Interviewer: A phenylalanine on one of the target's helices meets several binder residues at once. What are the two proteins?

Designer: The target is subunit IIB of a Fusobacterium PTS mannose/fructose/N-acetylgalactosamine transporter, and the binder is a nanobody, numbered sequentially along its chain. Every structure and outcome here is a computed prediction, untested by experiment.

Interviewer: The target sequence is: MIKFCRIDDKLLHGQIVMAWTRFVGAEHIVVVNDEAAQDQFKKMTLGLAKPAGVGLSVFTVEEAIKKLGAGTKKVIMVVTGNTNDALRLAERISEIKEINYGGIRQKENAQKYGDAVFLDEKDIENSKKILEKGVEINIQQLPTHPIVYLKNLL

The starting nanobody is: QVQLQESGGGLVQAGGSLRLSCAASGSTSIINLAGWYRQAPGKEREFVAGITRDGGTKYADSVKGRFTISRDNAKNTVYLQMNSLKPEDTAVYYCAVGGYSADGSLRGFIILNGYWGQGTQVTVSS

Folding the sequences together gives this model.
């Protein structure tokens, strides 16, 4: 079952991913990123960054839709790198009810919505489509931080 | 379980060379990928070089042309030849290996595994 779905543009960010894995009780992490899924050395780096005692898989978006759509009894945490891929997952995986915006870096024409969350016009467009699917969006870098809902800031 | 032992670190002047070794022991049949990473003070650990079982290589841009990764499959050992060393190469260097497995409870999932060495200090003086 998908217990948690997060955007982090660093995908597996050390202590942050360890904190979320523990908080969620995740038994397996699925990283969804087309470029990483097709690069052996990027997968190696991700495999080395995962928390101990937790499984890791790296899928393209289309692989994730197929594999996660089949269901599983294990507690799964999904991580993707951007709002576009998050929207693609939300459109096709009905089990996803909420997406955590954990890390989206500063870029040209982006506005700050949280300590580590900067959204440009495309990110906002994608976020509105996610919300229109009935999928909630929270801004929270670490489990101990206050939760802010993006809908209240738009 | 895989154990990794690095050796060959030390102090060297700029322009010098060092050769790092990483000997793997234990369940080494699961190793598909091997590599070197480094961590400078106050920075995150970064990829330096990697090598596949078939001999394919990849290097970080900052070390291309200066560093060469190689492996001896009979000895389960990975090497990093570091030439033309610069002060910015100063870091703890970690050997790492990765492999793939399957889990019957996760039908169709390929599981990624990774193991770190303990690290060896490389210091390049100006």
């Amino acid at each position: 079952m998908i217990k948690f779905c997060r955007i982090d543009d660093k995908l597996l960010h050390g202590q942050i991913v360890m904190a979320w894995t523990r908080f969620v009780g995740a038994e397996h992490i699925v990283v969804v990123n087309d470029e990483a899924a097709q690069d052996q050395f990027k997968k190696m780096t991700l495999g080395l960054a995962k928390p101990a005692g937790v499984g890791l898989s790296v899928f393209t978006v289309e692989e994730a839709i197929k594999k996660l759509g089949a269901g599983t009894k294990k507690v799964i945490m999904v991580v993707t790198g951007n709002t576009n891929d998050a929207l693609r997952l939300a459109e096709r995986i009905s089990e996803i009810k909420e997406i955590n915006y954990g890390g989206i870096r500063q870029k040209e024409n982006a506005q700050k919505y949280g300590d580590a969350v900067f959204l440009d016009e495309k990110d906002i467009e994608n976020s509105k489509k996610i919300l229109e699917k009935g999928v909630e969006i929270n801004i929270q870098q670490l489990p101990t931080h206050p939760i802010v809902y993006l809908k209240n800031l738009l | 379980q895989v154990q990794l032992q690095e050796s060959g670190g030390g102090l060297v002047q700029a322009g010098g060379s060092l050769r790092l070794s990483c000997a793997a022991s234990g369940s080494t049949s699961i190793i598909n990928l091997a590599g070197w990473y480094r961590q400078a003070p106050g920075k995150e650990r970064e990829f330096v070089a990697g090598i596949t079982r078939d001999g394919g290589t990849k290097y970080a841009d900052s070390v291309k042309g200066r560093f060469t990764i190689s492996r001896d499959n009979a000895k389960n050992t990975v090497y990093l030849q570091m030439n033309s060393l610069k002060p910015e190469d100063t870091a703890v260097y970690y050997c790492a290996v990765g492999g793939y497995s399957a889990d019957g409870s996760l039908r169709g999932f390929i599981i990624l595994n990774g193991y770190w060495g303990q690290g060896t200090q490389v210091t390049v003086s100006s």

How do they meet?

Designer: That phenylalanine is the target's F41. The nanobody's CDR1, CDR2 and framework cover its helix, including M44 and L48, while CDR3 runs along the neighbouring strands. Each mutant is compared with the parent sequence, the best design so far.

Interviewer: Are the binder mutations I51->Q, L106->Q and I111->L likely to strengthen binding?

Designer: No, they probably weaken it. In CDR3, Q106 hydrogen-bonds to the target's K73 backbone but gives up leucine's contacts with H28 and K74, and L111 only grazes H28. Position 51 stays peripheral. Lost packing may explain the decline.

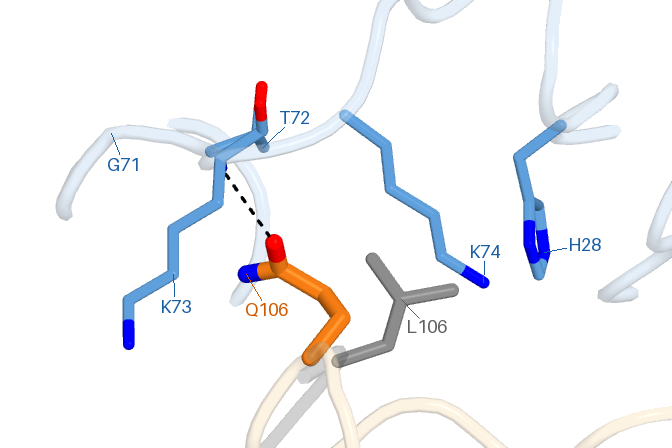
L106->Q near target H28, T72, K73 and K74, with the old side chain gray, the new one orange and target residues blue. Throughout, dashed lines are the polar contacts of just the one model drawn; the description keeps to bonds found in a majority of the models.

Interviewer: Do G50->R, L106->S and I110->R impair binding?

Designer: Yes, predicted binding is severely impaired, with no reliable placement for the binder. In the parent, G50 lies near target F41, L106 touches H28, and I110 bonds to S57 through the backbone. Adding arginines beside a lysine-rich site may be unfavourable, but no single mutation can be blamed.

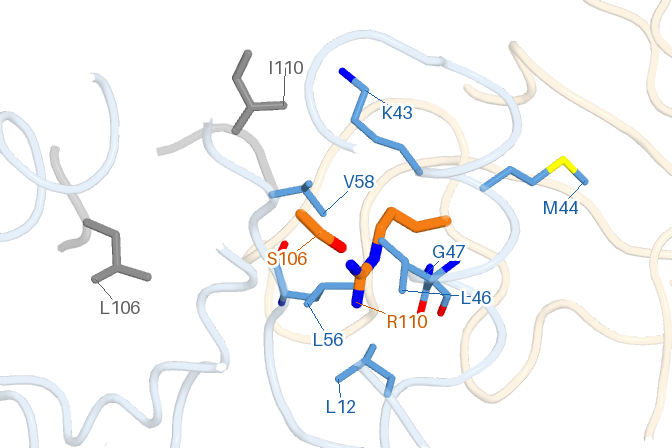
L106->S and I110->R laid onto the parent's pose, with target K43, M44, L56 and V58.

Interviewer: Do T57->D, V97->G and G108->R strengthen the binder's hold?

Designer: No, modelled binding gets weaker. R108 keeps the backbone hydrogen bond to target K67 and adds contact with A70, while positions 57 and 97 remain marginal. The contacts don't explain the loss.

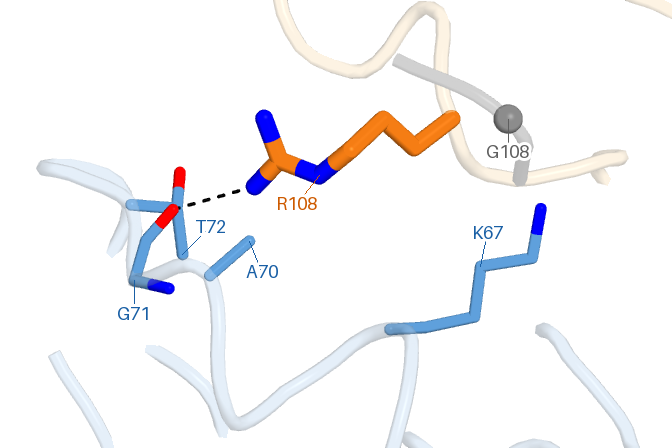
G108->R beside target K67, A70, G71 and T72.

Interviewer: Are L106->F, L112->V and G114->E likely to improve binding?

Designer: No, they probably weaken it greatly. F106 occupies the target's H28, V30, F59 and I76 patch, and the binder's F109 loses H28 and F59. V112 loses leucine's contacts with target K43, L56 and V58, including the backbone pairing with L56, and E114 is peripheral. CDR3 appears to have slipped out of register.

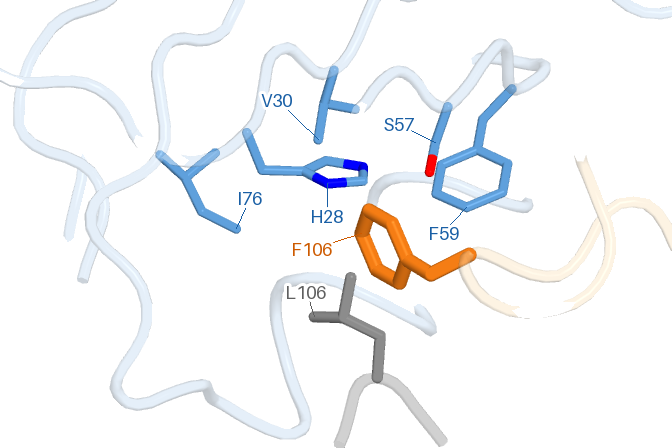
L106->F near target H28, V30, F59 and I76, with the old binder laid onto the new pose.

Interviewer: Does Y100->E impair binding?

Designer: No, it improves predicted binding. This CDR3 tyrosine only brushes target Q40 and K43, whereas glutamate forms a salt bridge with K43, plausibly the source of the gain. This mutant becomes the parent sequence.

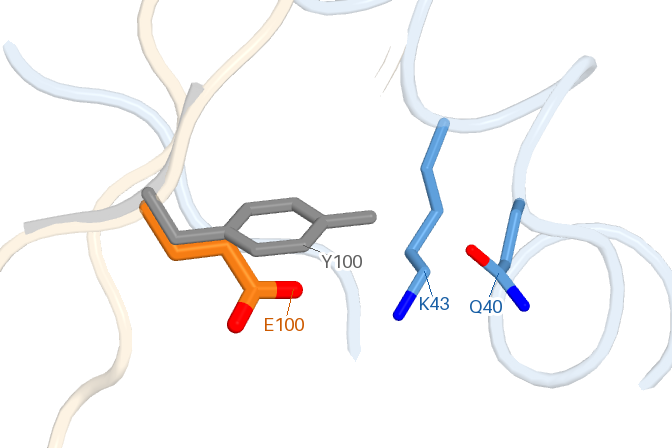
Y100->E beside target Q40 and K43.

Interviewer: Does A96->M tighten the binder's grip?

Designer: No, computed binding gets much weaker. Alanine, at the base of CDR3, sits against target L48, while methionine contacts M44 instead. The longer side chain probably fits poorly so close to the helix.

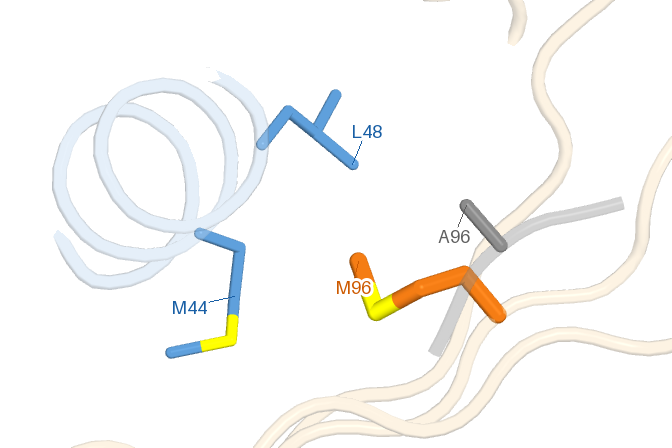
A96->M beside target M44 and L48.

Interviewer: Are G35->S, T57->L and L112->Q likely to strengthen binding?

Designer: No, they probably weaken it sharply. S35 presses against target M44, and L57 loses threonine's faint contact with F41. Q112 keeps the backbone pairing with target L56 but loses V58. A polar group may suit that greasy spot badly, though crowding at M44 could also contribute.

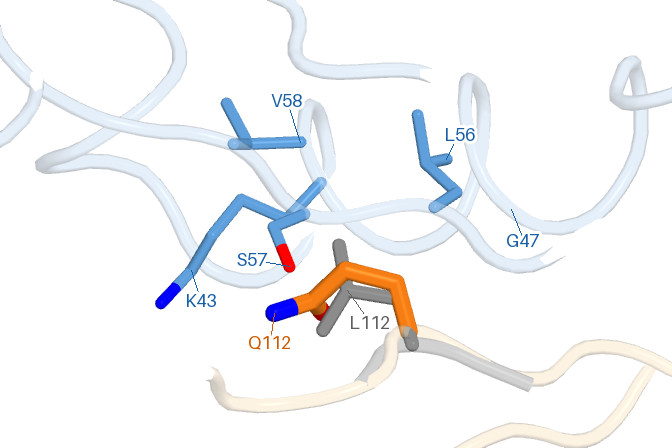
L112->Q among target K43, L56, S57 and V58.

Interviewer: Does F109->W impair binding?

Designer: No, predicted binding is left intact, about level with the parent. The larger ring keeps target H28, F59 and K67 and trades I76 for V30, while the binder's G108 loses its bond to K67. The changes seem to balance, and the parent stays.

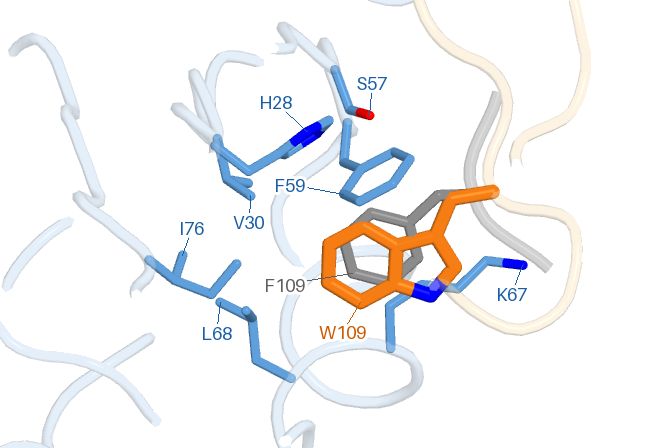
F109->W among target H28, V30, F59, K67 and I76.

Interviewer: Does L33->V strengthen the hold on the target?

Designer: Yes, it strengthens modelled binding. In CDR1, leucine touches target Q40 and M44, whereas valine touches F41 and M44. The binder's Y37 gains M44 and its T52 gains Q40, although its K58 loses a salt bridge with D39. The shorter side chain may let the helix settle closer. V33 joins the parent sequence.

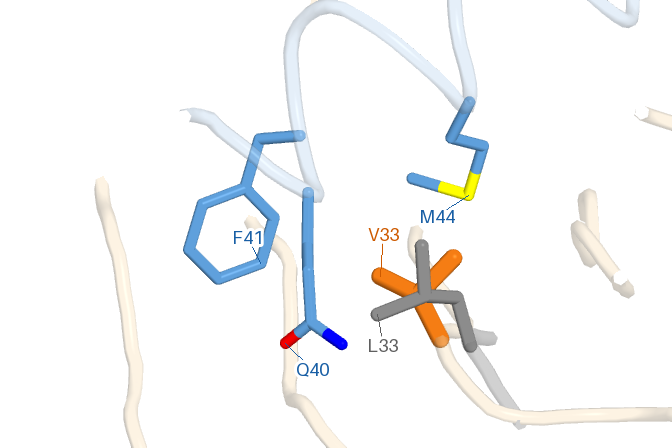
L33->V beside target Q40, F41 and M44.

Interviewer: Is A34->V likely to strengthen binding?

Designer: No, it probably weakens it. Both residues have only glancing contact with target M44, so the interface offers no explanation. The branched side chain might disturb the nanobody's own packing.

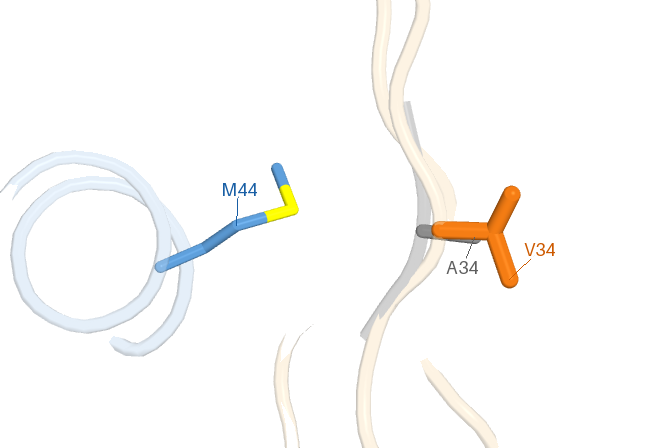
A34->V near target M44.

Interviewer: Do G50->S, D103->T and R107->F impair binding?

Designer: Yes, severely in the prediction, which finds no trustworthy arrangement of the complex. Threonine cannot make D103's salt bridge with target K74, and R107 has no stable contact to lose. Both mutants that replace G50, near target F41, lose their placement, which hints at limited room, but each carries other mutations.

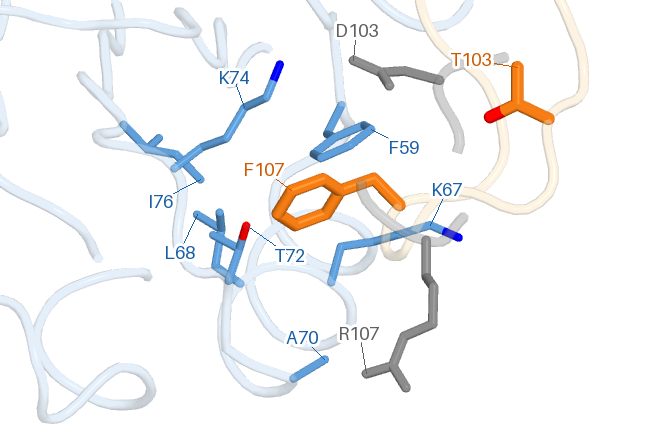
R107->F and D103->T laid onto the parent's pose, with target F59, K67, T72 and K74.

Interviewer: Does V97->I strengthen the binder's hold?

Designer: No, predicted binding stays roughly where it is. Either residue only skims target M44 and L48. The binder's F109 gains target L68 while E100 loses its salt bridge, and the parent is unchanged.

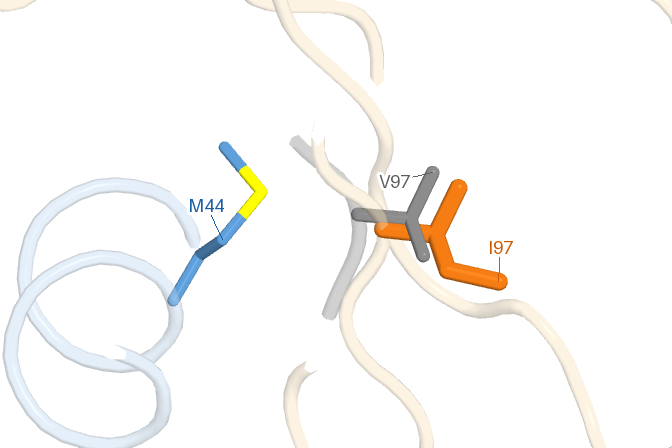
V97->I near target M44.

Interviewer: Are D103->L, L106->V and N113->D likely to improve binding?

Designer: No, they probably weaken it. D113 gains a salt bridge with target K50, but positions 103 and 106 both come away from the target. The salt bridge and the binder's S105 hydrogen bond to K74 disappear, as does packing against H28 and T72. Those losses presumably outweigh the gain.

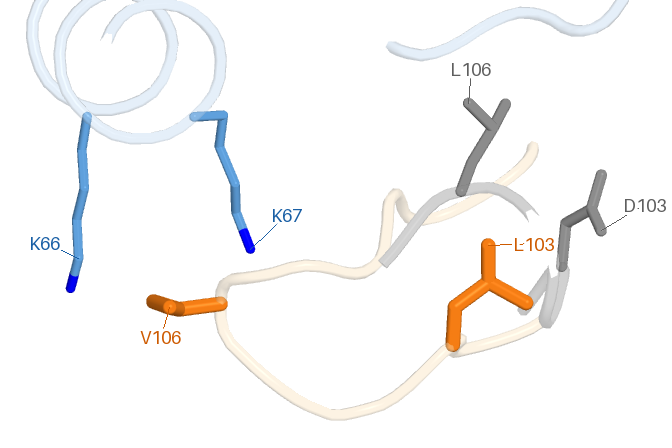
L106->V and D103->L with target K66 and K67, the old binder laid onto the new pose.

Interviewer: Does G108->Y impair binding?

Designer: No, modelled binding is essentially unchanged. Tyrosine exchanges the backbone bond to target K67 for contact with H28 and G55, apparently an even trade. The parent keeps glycine.

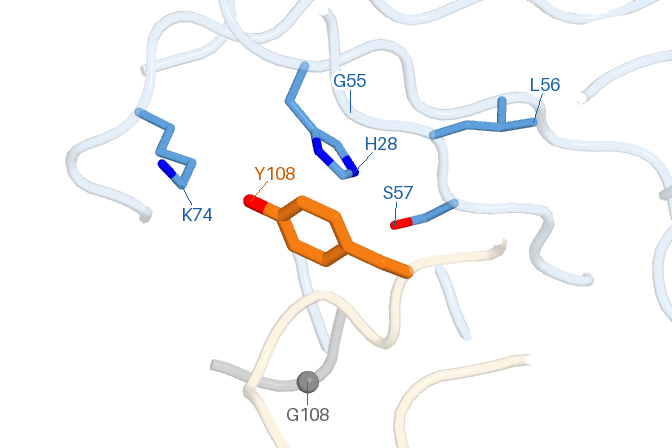
G108->Y near target H28 and G55, with the old binder laid onto the new pose.

Interviewer: Do A34->S, G98->V and F109->W strengthen the grip?

Designer: Yes, they strengthen predicted binding, and all join the parent sequence. V98 lies against target M44, G47 and L48, where glycine hardly reaches M44. W109 keeps phenylalanine's partners and adds V30 and L68, while S34 stays marginal. The binder's R107 gains a hydrogen bond to the G71 backbone, though Y37 and G108 lose theirs to T45 and K67. Tryptophan alone is neutral in an earlier parent, so V98 is a plausible contributor, but no mutant isolates it.

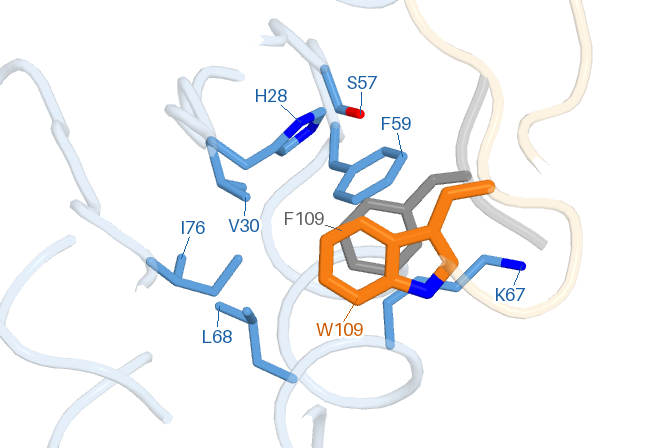
F109->W among target H28, V30, F59, K67, L68 and I76.

Interviewer: Is W109->D likely to strengthen binding?

Designer: No, it probably weakens it drastically. Of the ring's target partners, aspartate keeps only F59, and the binder's R107 loses its bond to G71. A small charged group presumably cannot cover this largely hydrophobic patch, even with lysines nearby.

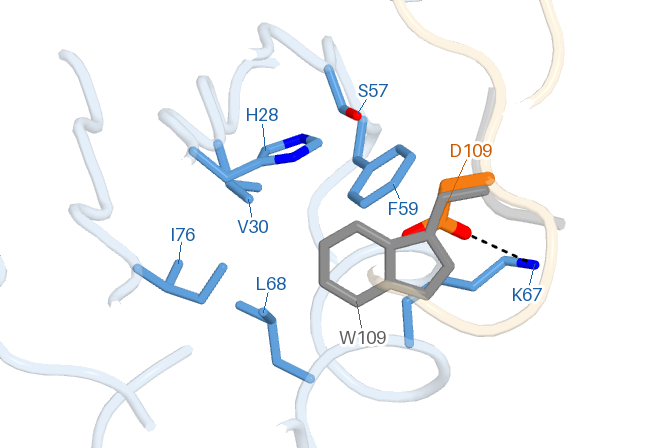
W109->D among target H28, V30, F59, K67, L68 and I76.

Interviewer: Does K58->N impair binding?

Designer: No, computed binding holds about steady. Both side chains rest against target F41 from CDR2, and lysine's salt bridge is already absent, so its charge seems dispensable here. The parent keeps K58.

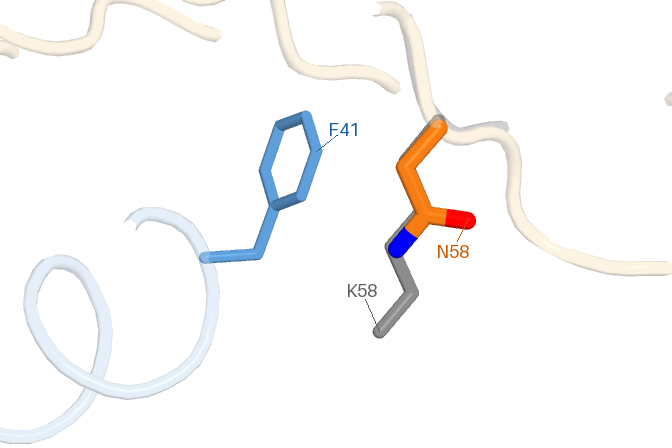
K58->N beside target F41.

Interviewer: Which design comes out best overall?

Designer: The one carrying L33->V, A34->S, G98->V, Y100->E and F109->W. It is predicted to bind far better than the start, with a confidently modelled interface.

Its sequence is: QVQLQESGGGLVQAGGSLRLSCAASGSTSIINVSGWYRQAPGKEREFVAGITRDGGTKYADSVKGRFTISRDNAKNTVYLQMNSLKPEDTAVYYCAVVGESADGSLRGWIILNGYWGQGTQVTVSS

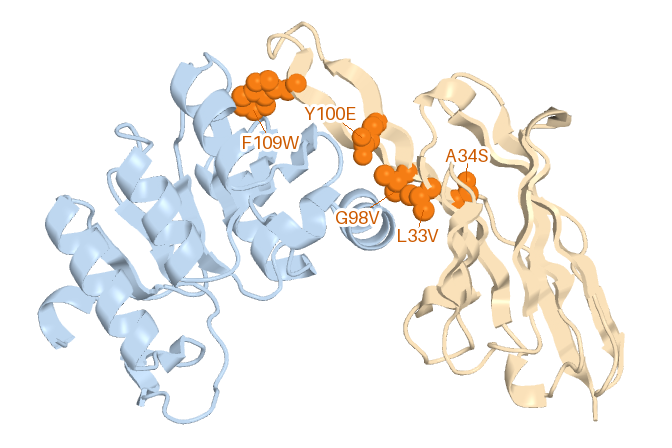
The final complex, with the target pale blue, the binder pale orange and the side chains that differ from the start as orange spheres.

Interviewer: What does this target want from a binder?

Designer: Against the helix bearing target F41, M44 and L48, the predictions favor compact nonpolar binder residues: valine at 33, alanine at 96 and probably valine at 98. They favor glutamate at 100, beside target K43, and an aromatic ring at 109, over the patch around F59. Binder residues 110 and 112 make backbone bonds to the target's S57 and L56. Leucines at 106 and 112 and glycine at 50 look worth keeping, although that evidence comes from combined mutations. The predictions disfavor methionine at 96, valine at 34 and aspartate at 109.